# Shaping a nanobody against a PadR family regulator

We start with a nanobody of 114 residues that has no convincing way to sit on its target, a bacterial transcriptional regulator of the PadR family. Every structure and every verdict on binding here comes from computation, with no measurement behind it.

The target sequence, which may be a single domain: MKGTNLGEFEEIALLTILVLKDDAYGVSIKREINEQGKRNISRGALHTALSRLEEKGLLTSKQGQGNEDRGGRPKRYYEVSNKGLAALQEAKEVRDQLWSQVPAFRLQ

The starting nanobody: QVQLVESGGGLVQAEGSLRLSCLVSGDVVSLDIMGWYRQAPGKQREFVARISDTGRIYYADSVRGRFTISKDNSKKTLYLQMGSLQPEDTAVYYCRLISDRVYWGQGTQVTVSS

Modelled complex:
Amino acid sequence: MKGTNLGEFEEIALLTILVLKDDAYGVSIKREINEQGKRNISRGALHTALSRLEEKGLLTSKQGQGNEDRGGRPKRYYEVSNKGLAALQEAKEVRDQLWSQVPAFRLQ
Amino acid sequence: QVQLVESGGGLVQAEGSLRLSCLVSGDVVSLDIMGWYRQAPGKQREFVARISDTGRIYYADSVRGRFTISKDNSKKTLYLQMGSLQPEDTAVYYCRLISDRVYWGQGTQVTVSS
Repeated sequence: MKGTNLGEFEEIALLTILVLKDDAYGVSIKREINEQGKRNISRGALHTALSRLEEKGLLTSKQGQGNEDRGGRPKRYYEVSNKGLAALQEAKEVRDQLWSQVPAFRLQ
Repeated sequence: QVQLVESGGGLVQAEGSLRLSCLVSGDVVSLDIMGWYRQAPGKQREFVARISDTGRIYYADSVRGRFTISKDNSKKTLYLQMGSLQPEDTAVYYCRLISDRVYWGQGTQVTVSS
């Protein structure tokens, strides 16, 4: 299982891309991570992270059509690869297994 | 300033229908990604439906086939037609827009009685 140990941010990024589906491009991913993930990631830092995830084969990207009529630039859309899905599932299974062993706790 | 205002909520009997509207006011950069979320008492806010910037539509499994999302860009309004409503659909429904930033509405209450 070498090369499948996801960092916390990597897991959040991959999950965010899955949530966004075909809306997953740089700006939307950044907005979603910062809003739902309670982060303050910059666009540059996100781009670096996404590039590294793509290099690891955990996601793929393609350039889509921009909004030419409004002068919009083409967007680069991201998808989680089968390898990325497998890595996410493995991380979830480990976490779920450990949680199932945690005695009941209260946040009261 | 950009504001999202939901309307159309209320009390309805099981198997009934409601139509929610969400008006986007102010100078918004784009209406690229809009959707509906809901939050029942004591639960986390959950996804209901979304229209992508390419027009593709997504639904949560729990509402697929019963709810229909649509958008009228000329009126800057997002709609949610809710049919076959069940008590489990009782929640505050929120409109969401991902544009230059994420915008949320204040929510509209939907209560489905048995």

Residues are numbered sequentially along each chain, without any antibody numbering scheme. Substitutions are always in the binder, and we compare each mutant with the incumbent, the best design so far.

## 1. D53S and R101G

For D53S with R101G, the model expects binding to rise. A definite pose appears, with Ser53 in CDR2 hydrogen bonding to the target's Asp23 through both side chain and backbone. Gly101 in CDR3 only grazes the target's Arg31. Each substitution may relieve a repulsion between like charges, but we cannot divide the credit. This mutant becomes the incumbent.

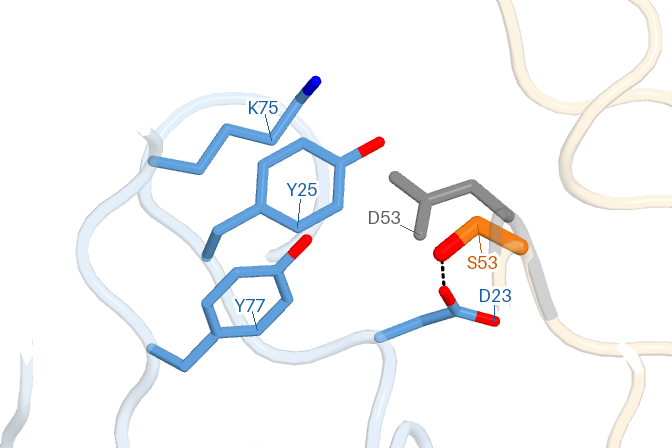
D53S near the target's Asp23, Tyr25, Lys75 and Tyr77, with the old side chain gray, the new one orange and target residues blue. Here and below, any dashes link polar atoms that lie close in one sampled model; the text follows the consensus of the predictions, so the two can differ.

## 2. Y58F

With Y58F in place, the target is predicted to be engaged far worse than by the incumbent. Tyr58 in CDR2 rests against the target's Lys21 and Asp22 and hydrogen bonds to Asp22. Phenylalanine lacks only the hydroxyl, yet the pose becomes uncertain, suggesting that this polar link matters here.

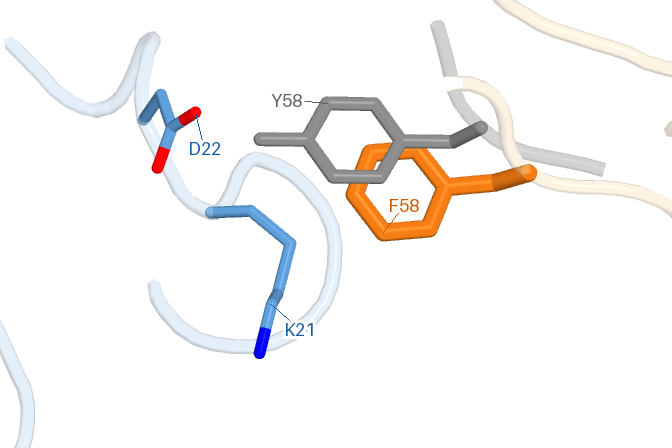
Y58F beside the target's Lys21 and Asp22.

## 3. S30Y and S53D

For S30Y with S53D, computed binding is lower. Ser30 in CDR1 has no consistent target contact, whereas Ser53 bonds to the target's Asp23. The mutant has no reliable pose. Returning a carboxylate to the neighborhood of Asp23 is a plausible cause, though the bulky Tyr30 could contribute.

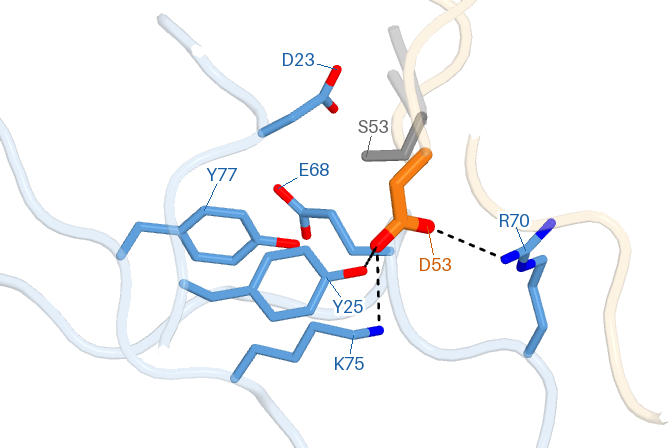
S53D with the target's Asp23, Tyr25, Lys75 and Tyr77.

## 4. S52K

After S52K, the predicted affinity is much lower. Ser52 in CDR2 hydrogen bonds to the target's Asp22, and with lysine the model cannot settle on a placement. An opposite charge sounds attractive, but this long side chain may bring its amine too near the target's Lys21.

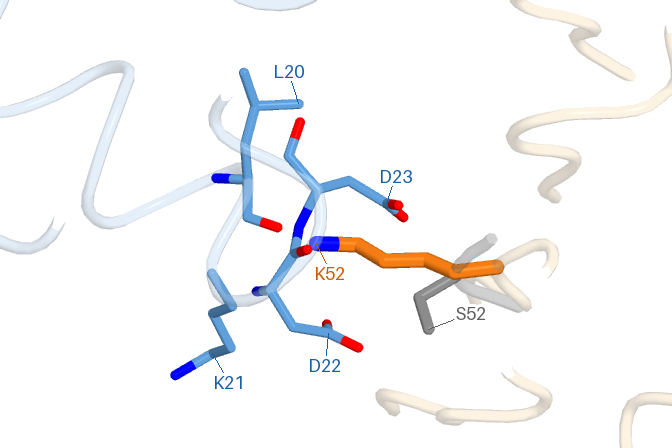
S52K laid onto the incumbent's pose, by target residues Leu20 to Asp23.

## 5. I33F and Y58A

For I33F with Y58A, the model expects binding to fall sharply. Ile33 in CDR1 lies against the target's Asp23, and alanine strips away both the ring and the hydroxyl that Tyr58 offers to Lys21 and Asp22. No dependable pose remains. Losing that hydroxyl alone is already costly, so we learn little about Phe33.

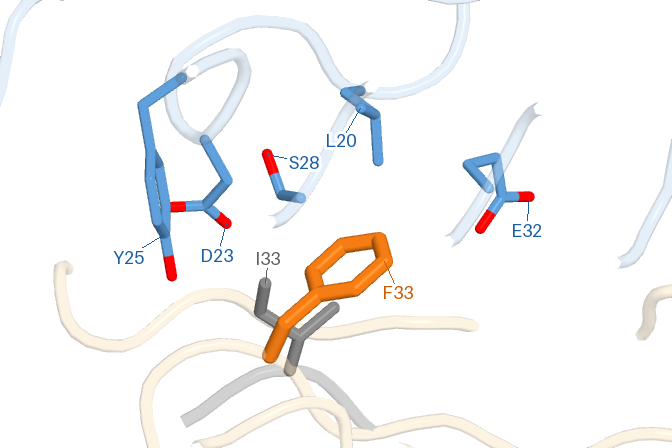
I33F among the target's Leu20, Asp23, Tyr25, Ser28 and Glu32.

## 6. R96L and V102I

With R96L and V102I in CDR3, modelled engagement is far poorer than the incumbent's. Arg96 forms salt bridges with the target's Glu32 and Glu35 and leans on Gln36, while Val102 sits against Glu35. The mutant cannot be placed with confidence. Leucine cannot pair with that acidic helix surface, which is the likelier explanation, although Ile102 is not tested separately.

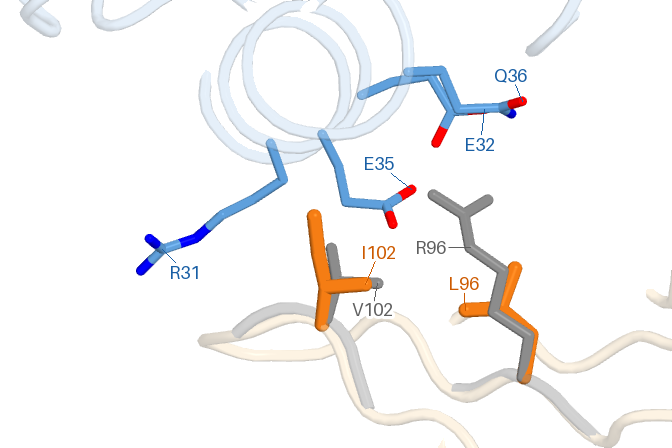
R96L and V102I laid onto the incumbent's pose, facing the target's Arg31, Glu32, Glu35 and Gln36.

## 7. S53H

For S53H, predicted binding is about steady. Histidine keeps serine's hydrogen bonding to the target's Asp23, packs against Asp22 and Tyr77, and bonds to Tyr77. The binder's Arg50 also picks up a hydrogen bond to the backbone of the target's Leu20. These extra contacts bring no clear gain, so we keep Ser53.

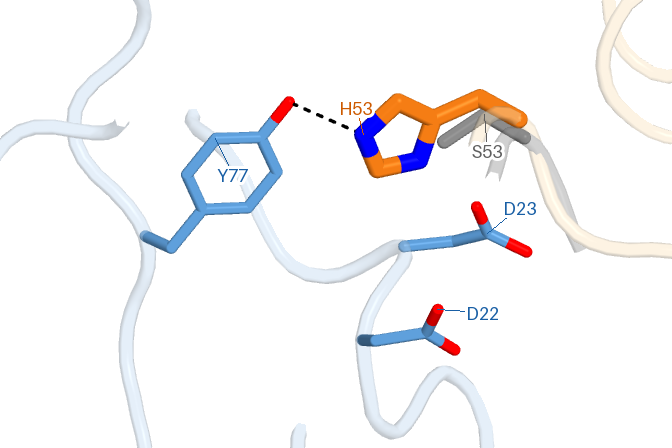
S53H with the target's Asp22, Asp23 and Tyr77.

## 8. S53T and Y58F

After S53T and Y58F, the computed affinity is much lower. Threonine retains a hydroxyl where Ser53 meets the target's Asp23, but phenylalanine removes the one that reaches Asp22, and the pose is no longer secure. Y58F does comparable harm alone, so threonine remains an open question.

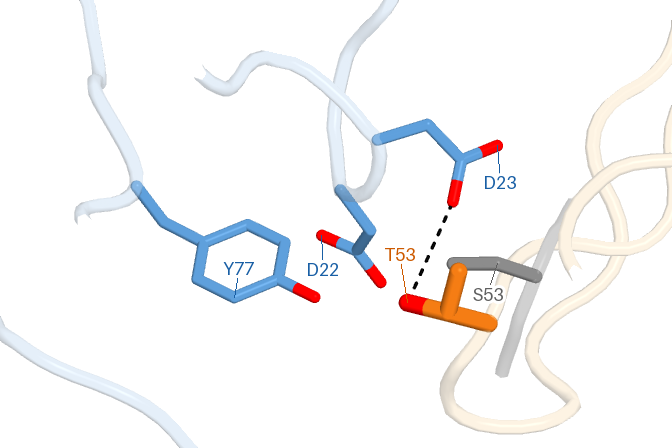
S53T near the target's Asp22, Asp23 and Tyr77.

## 9. I33L

For I33L, the model expects binding to fall. Ile33 touches the target's Asp23, while leucine leaves the placement in doubt. The two share size and hydrophobicity, so shape presumably matters, though the contacts do not tell us how.

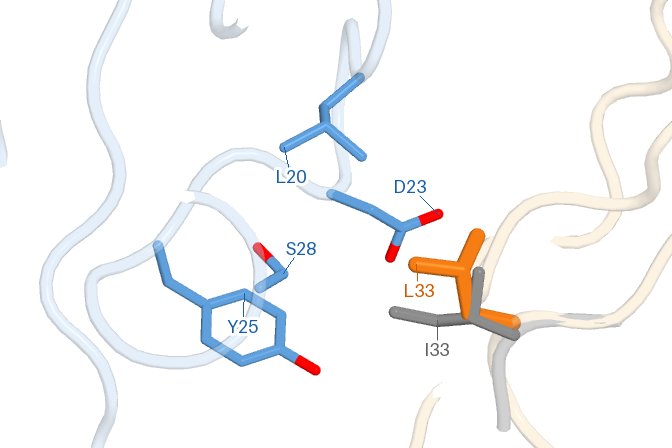
I33L with the target's Leu20, Asp23, Tyr25 and Ser28.

## 10. S52Y and R56S

With S52Y and R56S in CDR2, the target is predicted to be engaged better than by the incumbent. Tyr52 gives up serine's bond to the target's Asp22, instead packing against Leu20 and Lys21 and hydrogen bonding to the backbone of Val19. Ser56 now bonds to Asp22, which Arg56 merely brushed.

The pose shifts as well. The binder's Asp32 gains a hydrogen bond to the target's Tyr25 and a salt bridge with Lys75, while coming close to the like-charged Asp23. The binder's Arg50 loses its bond to the Val19 backbone, and Tyr58 loses its Lys21 packing and Asp22 bond. The pair seems to offer a better way of holding this loop, and we carry both substitutions forward.

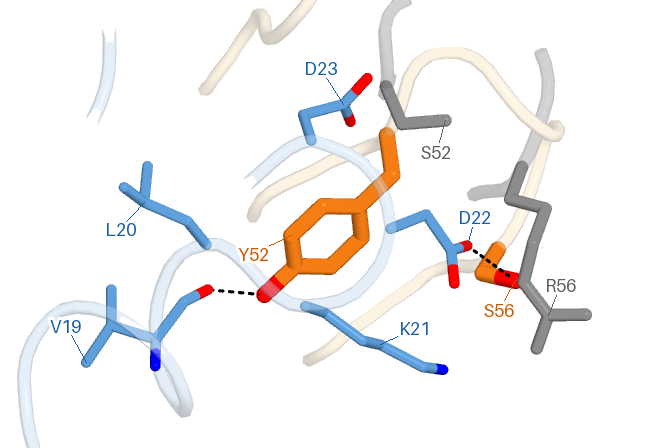
S52Y and R56S along target residues Val19 to Asp23.

## 11. I98L

For I98L, modelled binding is higher. Ile98 in CDR3 only skims the target's Leu20 and Glu32, whereas leucine settles against Arg31. Branching farther from the backbone may let it reach arginine's hydrocarbon stem. Although the binder's Asp32 loses its salt bridge with the target's Lys75, this is our new incumbent.

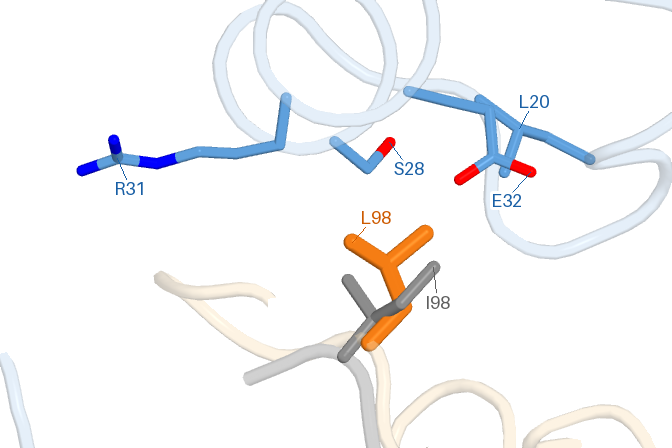
I98L among the target's Leu20, Ser28, Arg31 and Glu32.

## 12. I33Y

After I33Y, the predicted affinity is higher. Tyrosine preserves isoleucine's packing on the target's Leu20 and Asp23 and adds a hydrogen bond to the Val19 backbone. Elsewhere, the binder's Ser99 gains a backbone hydrogen bond to the target's Arg31, and the binder's Asp32 leaves both the unfavorable Asp23 and its partner Tyr25. The ring's fit and these adjustments may all help, and we keep Tyr33.

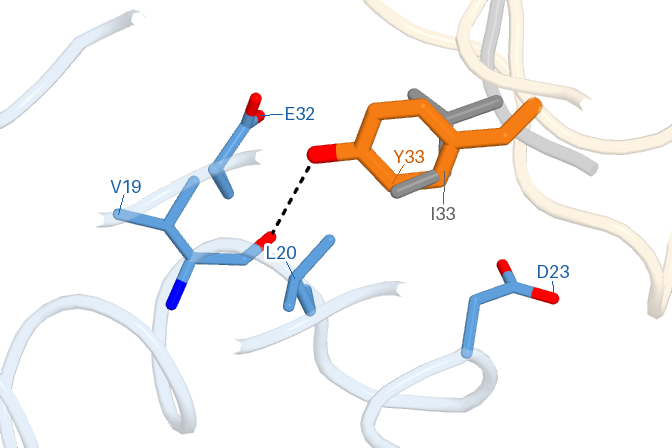
I33Y with the target's Val19, Leu20, Asp23 and Glu32.

## 13. Y33W and S56D

For Y33W with S56D, the model expects binding to fall steeply. Trp33 still packs on the target's Leu20 and Asp23, but trades the Val19 bond for one to Asp23. Ser56 by now only grazes the target's Lys21 and Asp22; aspartate forms a salt bridge with the first but sits near the negative charge of the second. The binder's Thr54 also loses its bond to Asp22. Either the larger ring or the repulsion could be responsible.

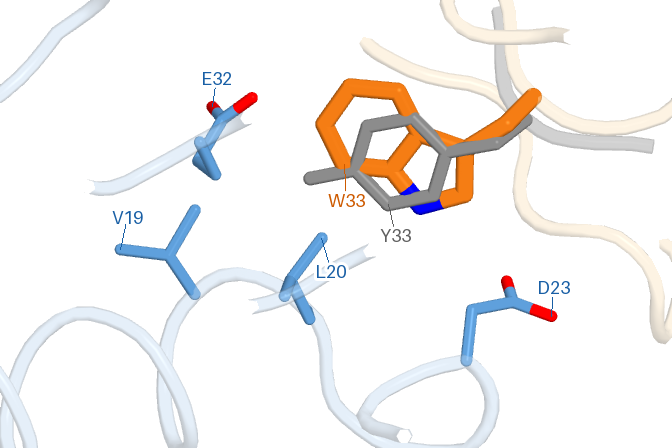
Y33W with the target's Val19, Leu20, Asp23 and Glu32.

## 14. Y33R

With Y33R in place, predicted engagement is far worse than the incumbent's. Tyr33 covers the target's Leu20 and Asp23 and bonds to Val19, while arginine yields no trustworthy pose. Despite the nearby acids, a flexible, charged chain appears to be a poor replacement for that packing.

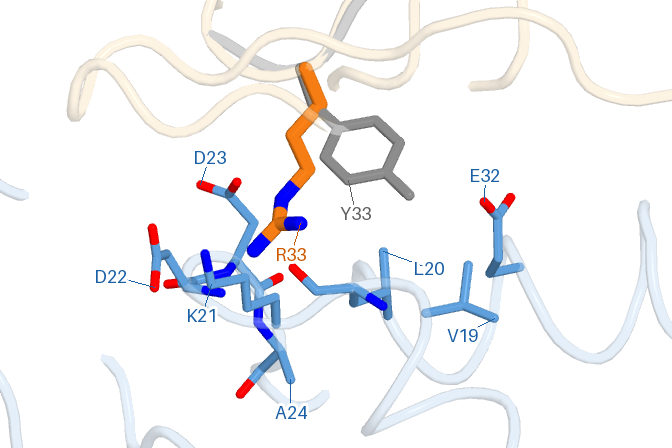
Y33R laid onto the incumbent's pose, near target residues Val19 to Ala24 and Glu32.

## 15. V29R and S56R

For V29R with S56R, computed binding is roughly steady. Val29 in CDR1 brushes the target's Arg70, and Arg29 finds no lasting partner. Compared with the lightly touching serine, Arg56 makes a salt bridge with the target's Asp22 but packs against the like-charged Lys21, so the effects may cancel. Tyr33 loses its bond to the target's Val19, hinting that this bond is only part of tyrosine's value. The incumbent stays.

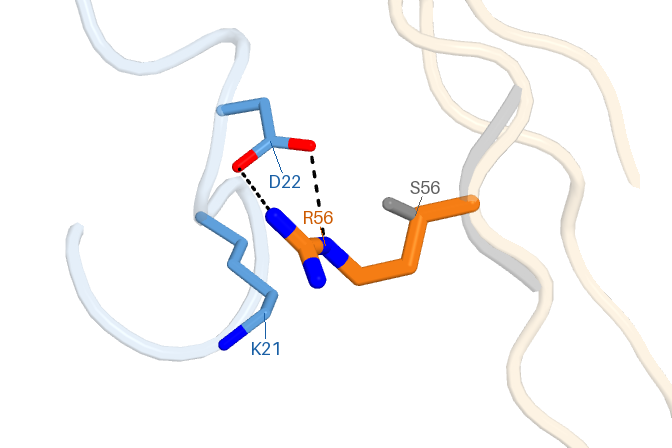
S56R beside the target's Lys21 and Asp22.

## 16. S56T and L98V

After S56T and L98V, the expected affinity is much lower. Ser56 has only glancing contact with the target's Lys21 and Asp22, while Leu98 rests on Arg31. The mutant has no settled pose. Valine, shorter and branched near the backbone like isoleucine, may fall short of Arg31, but we cannot rule out Thr56.

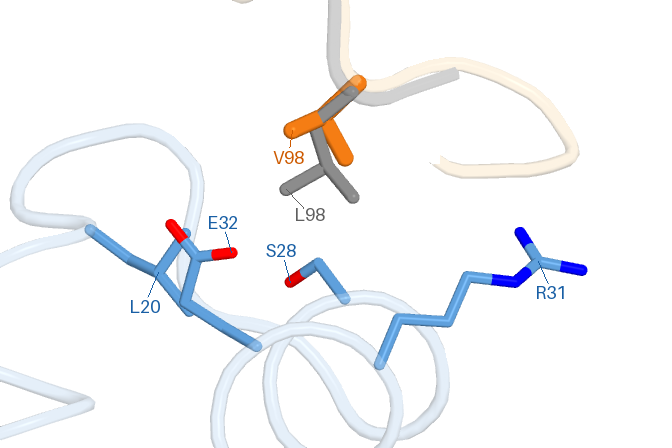
L98V laid onto the incumbent's pose, by the target's Leu20, Ser28, Arg31 and Glu32.

## 17. R50L

For R50L, the model expects binding to fall a long way. Arg50 in CDR2 makes only faint contact with the target's Val19, yet with leucine the pose becomes unreliable. So little direct contact does not explain the loss.

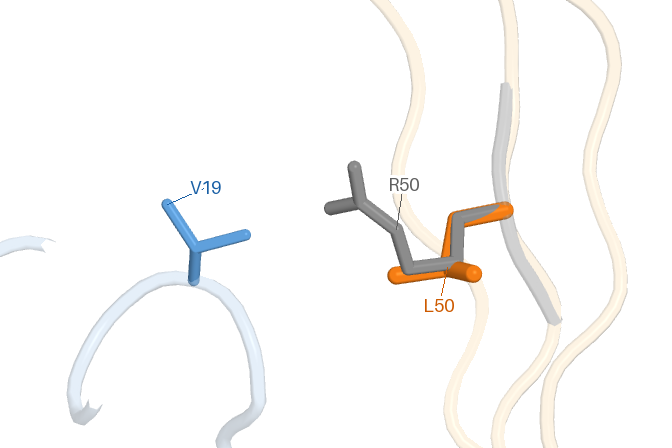
R50L laid onto the incumbent's pose, near the target's Val19.

## 18. R50T

With R50T in place, the target is again predicted to be engaged far worse than by the incumbent. Arginine's light touch on the target's Val19 gives way to no consistent contact. Since both a hydrophobic and a small polar replacement fare badly, Arg50 may support neighboring binder residues or complement the target's local acidity.

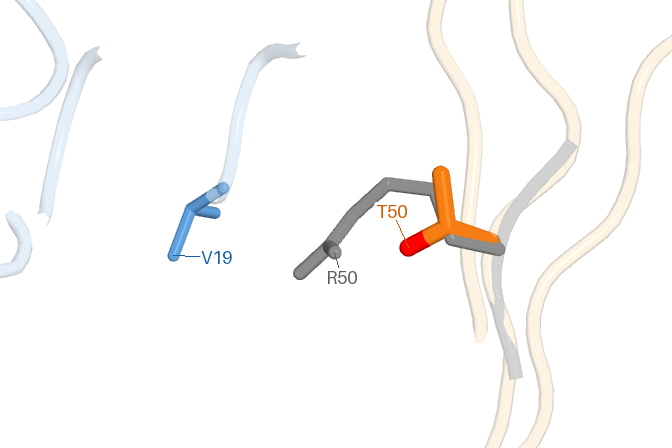
R50T near the target's Val19.

## What this target asks of a binder

The best design is mutant 12, carrying I33Y, S52Y, D53S, R56S, I98L and R101G. It has a confidently modelled interface and is predicted to bind far better than the start.

Its sequence: QVQLVESGGGLVQAEGSLRLSCLVSGDVVSLDYMGWYRQAPGKQREFVARIYSTGSIYYADSVRGRFTISKDNSKKTLYLQMGSLQPEDTAVYYCRLLSDGVYWGQGTQVTVSS

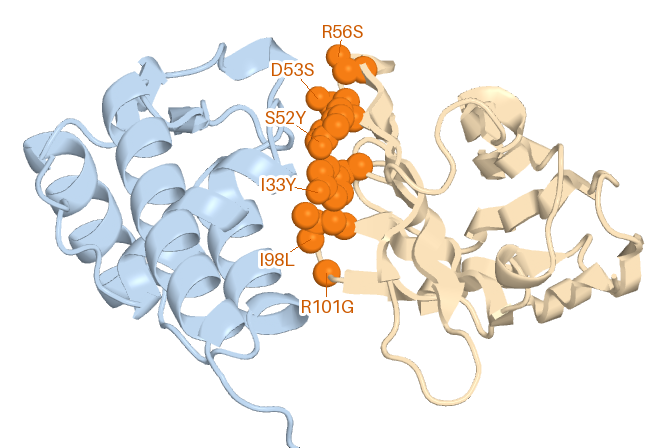
The whole final complex, with the target pale blue, the binder pale orange and side chains that differ from the start as orange spheres.

The predictions favor a binder that holds two areas. The first runs from the target's helical Val19 and Leu20 into the loop of Lys21, Asp22 and Asp23. Here they favor tyrosines at binder positions 33 and 52, which pack on Leu20 and hydrogen bond to the Val19 backbone. Neutral polar residues suit the loop's acids: Thr54 meets Asp22, and Ser53 meets Asp23, with histidine doing about as well when tried.

The second is the target's helix bearing Arg31, Glu32, Glu35 and Gln36. The binder's Arg96 supplies positive charge to the glutamates, Leu98 packs on Arg31, and the backbones of Ser99 and Asp100 hydrogen bond to it. Val102 and framework Trp104 lie against Glu35, while framework Tyr37 bonds to Gln36.

The predictions argue against lysine at binder position 52 and leucine or arginine at 33. Less certainly, because other substitutions come along, they disfavor acids at 53 or 56, a neutral residue at 96 and a shorter one at 98. They favor keeping Arg50 despite its slight contact, and Tyr58, whose hydroxyl matters at least in the earlier pose. Throughout, fit seems to count for more than simply adding an opposite charge.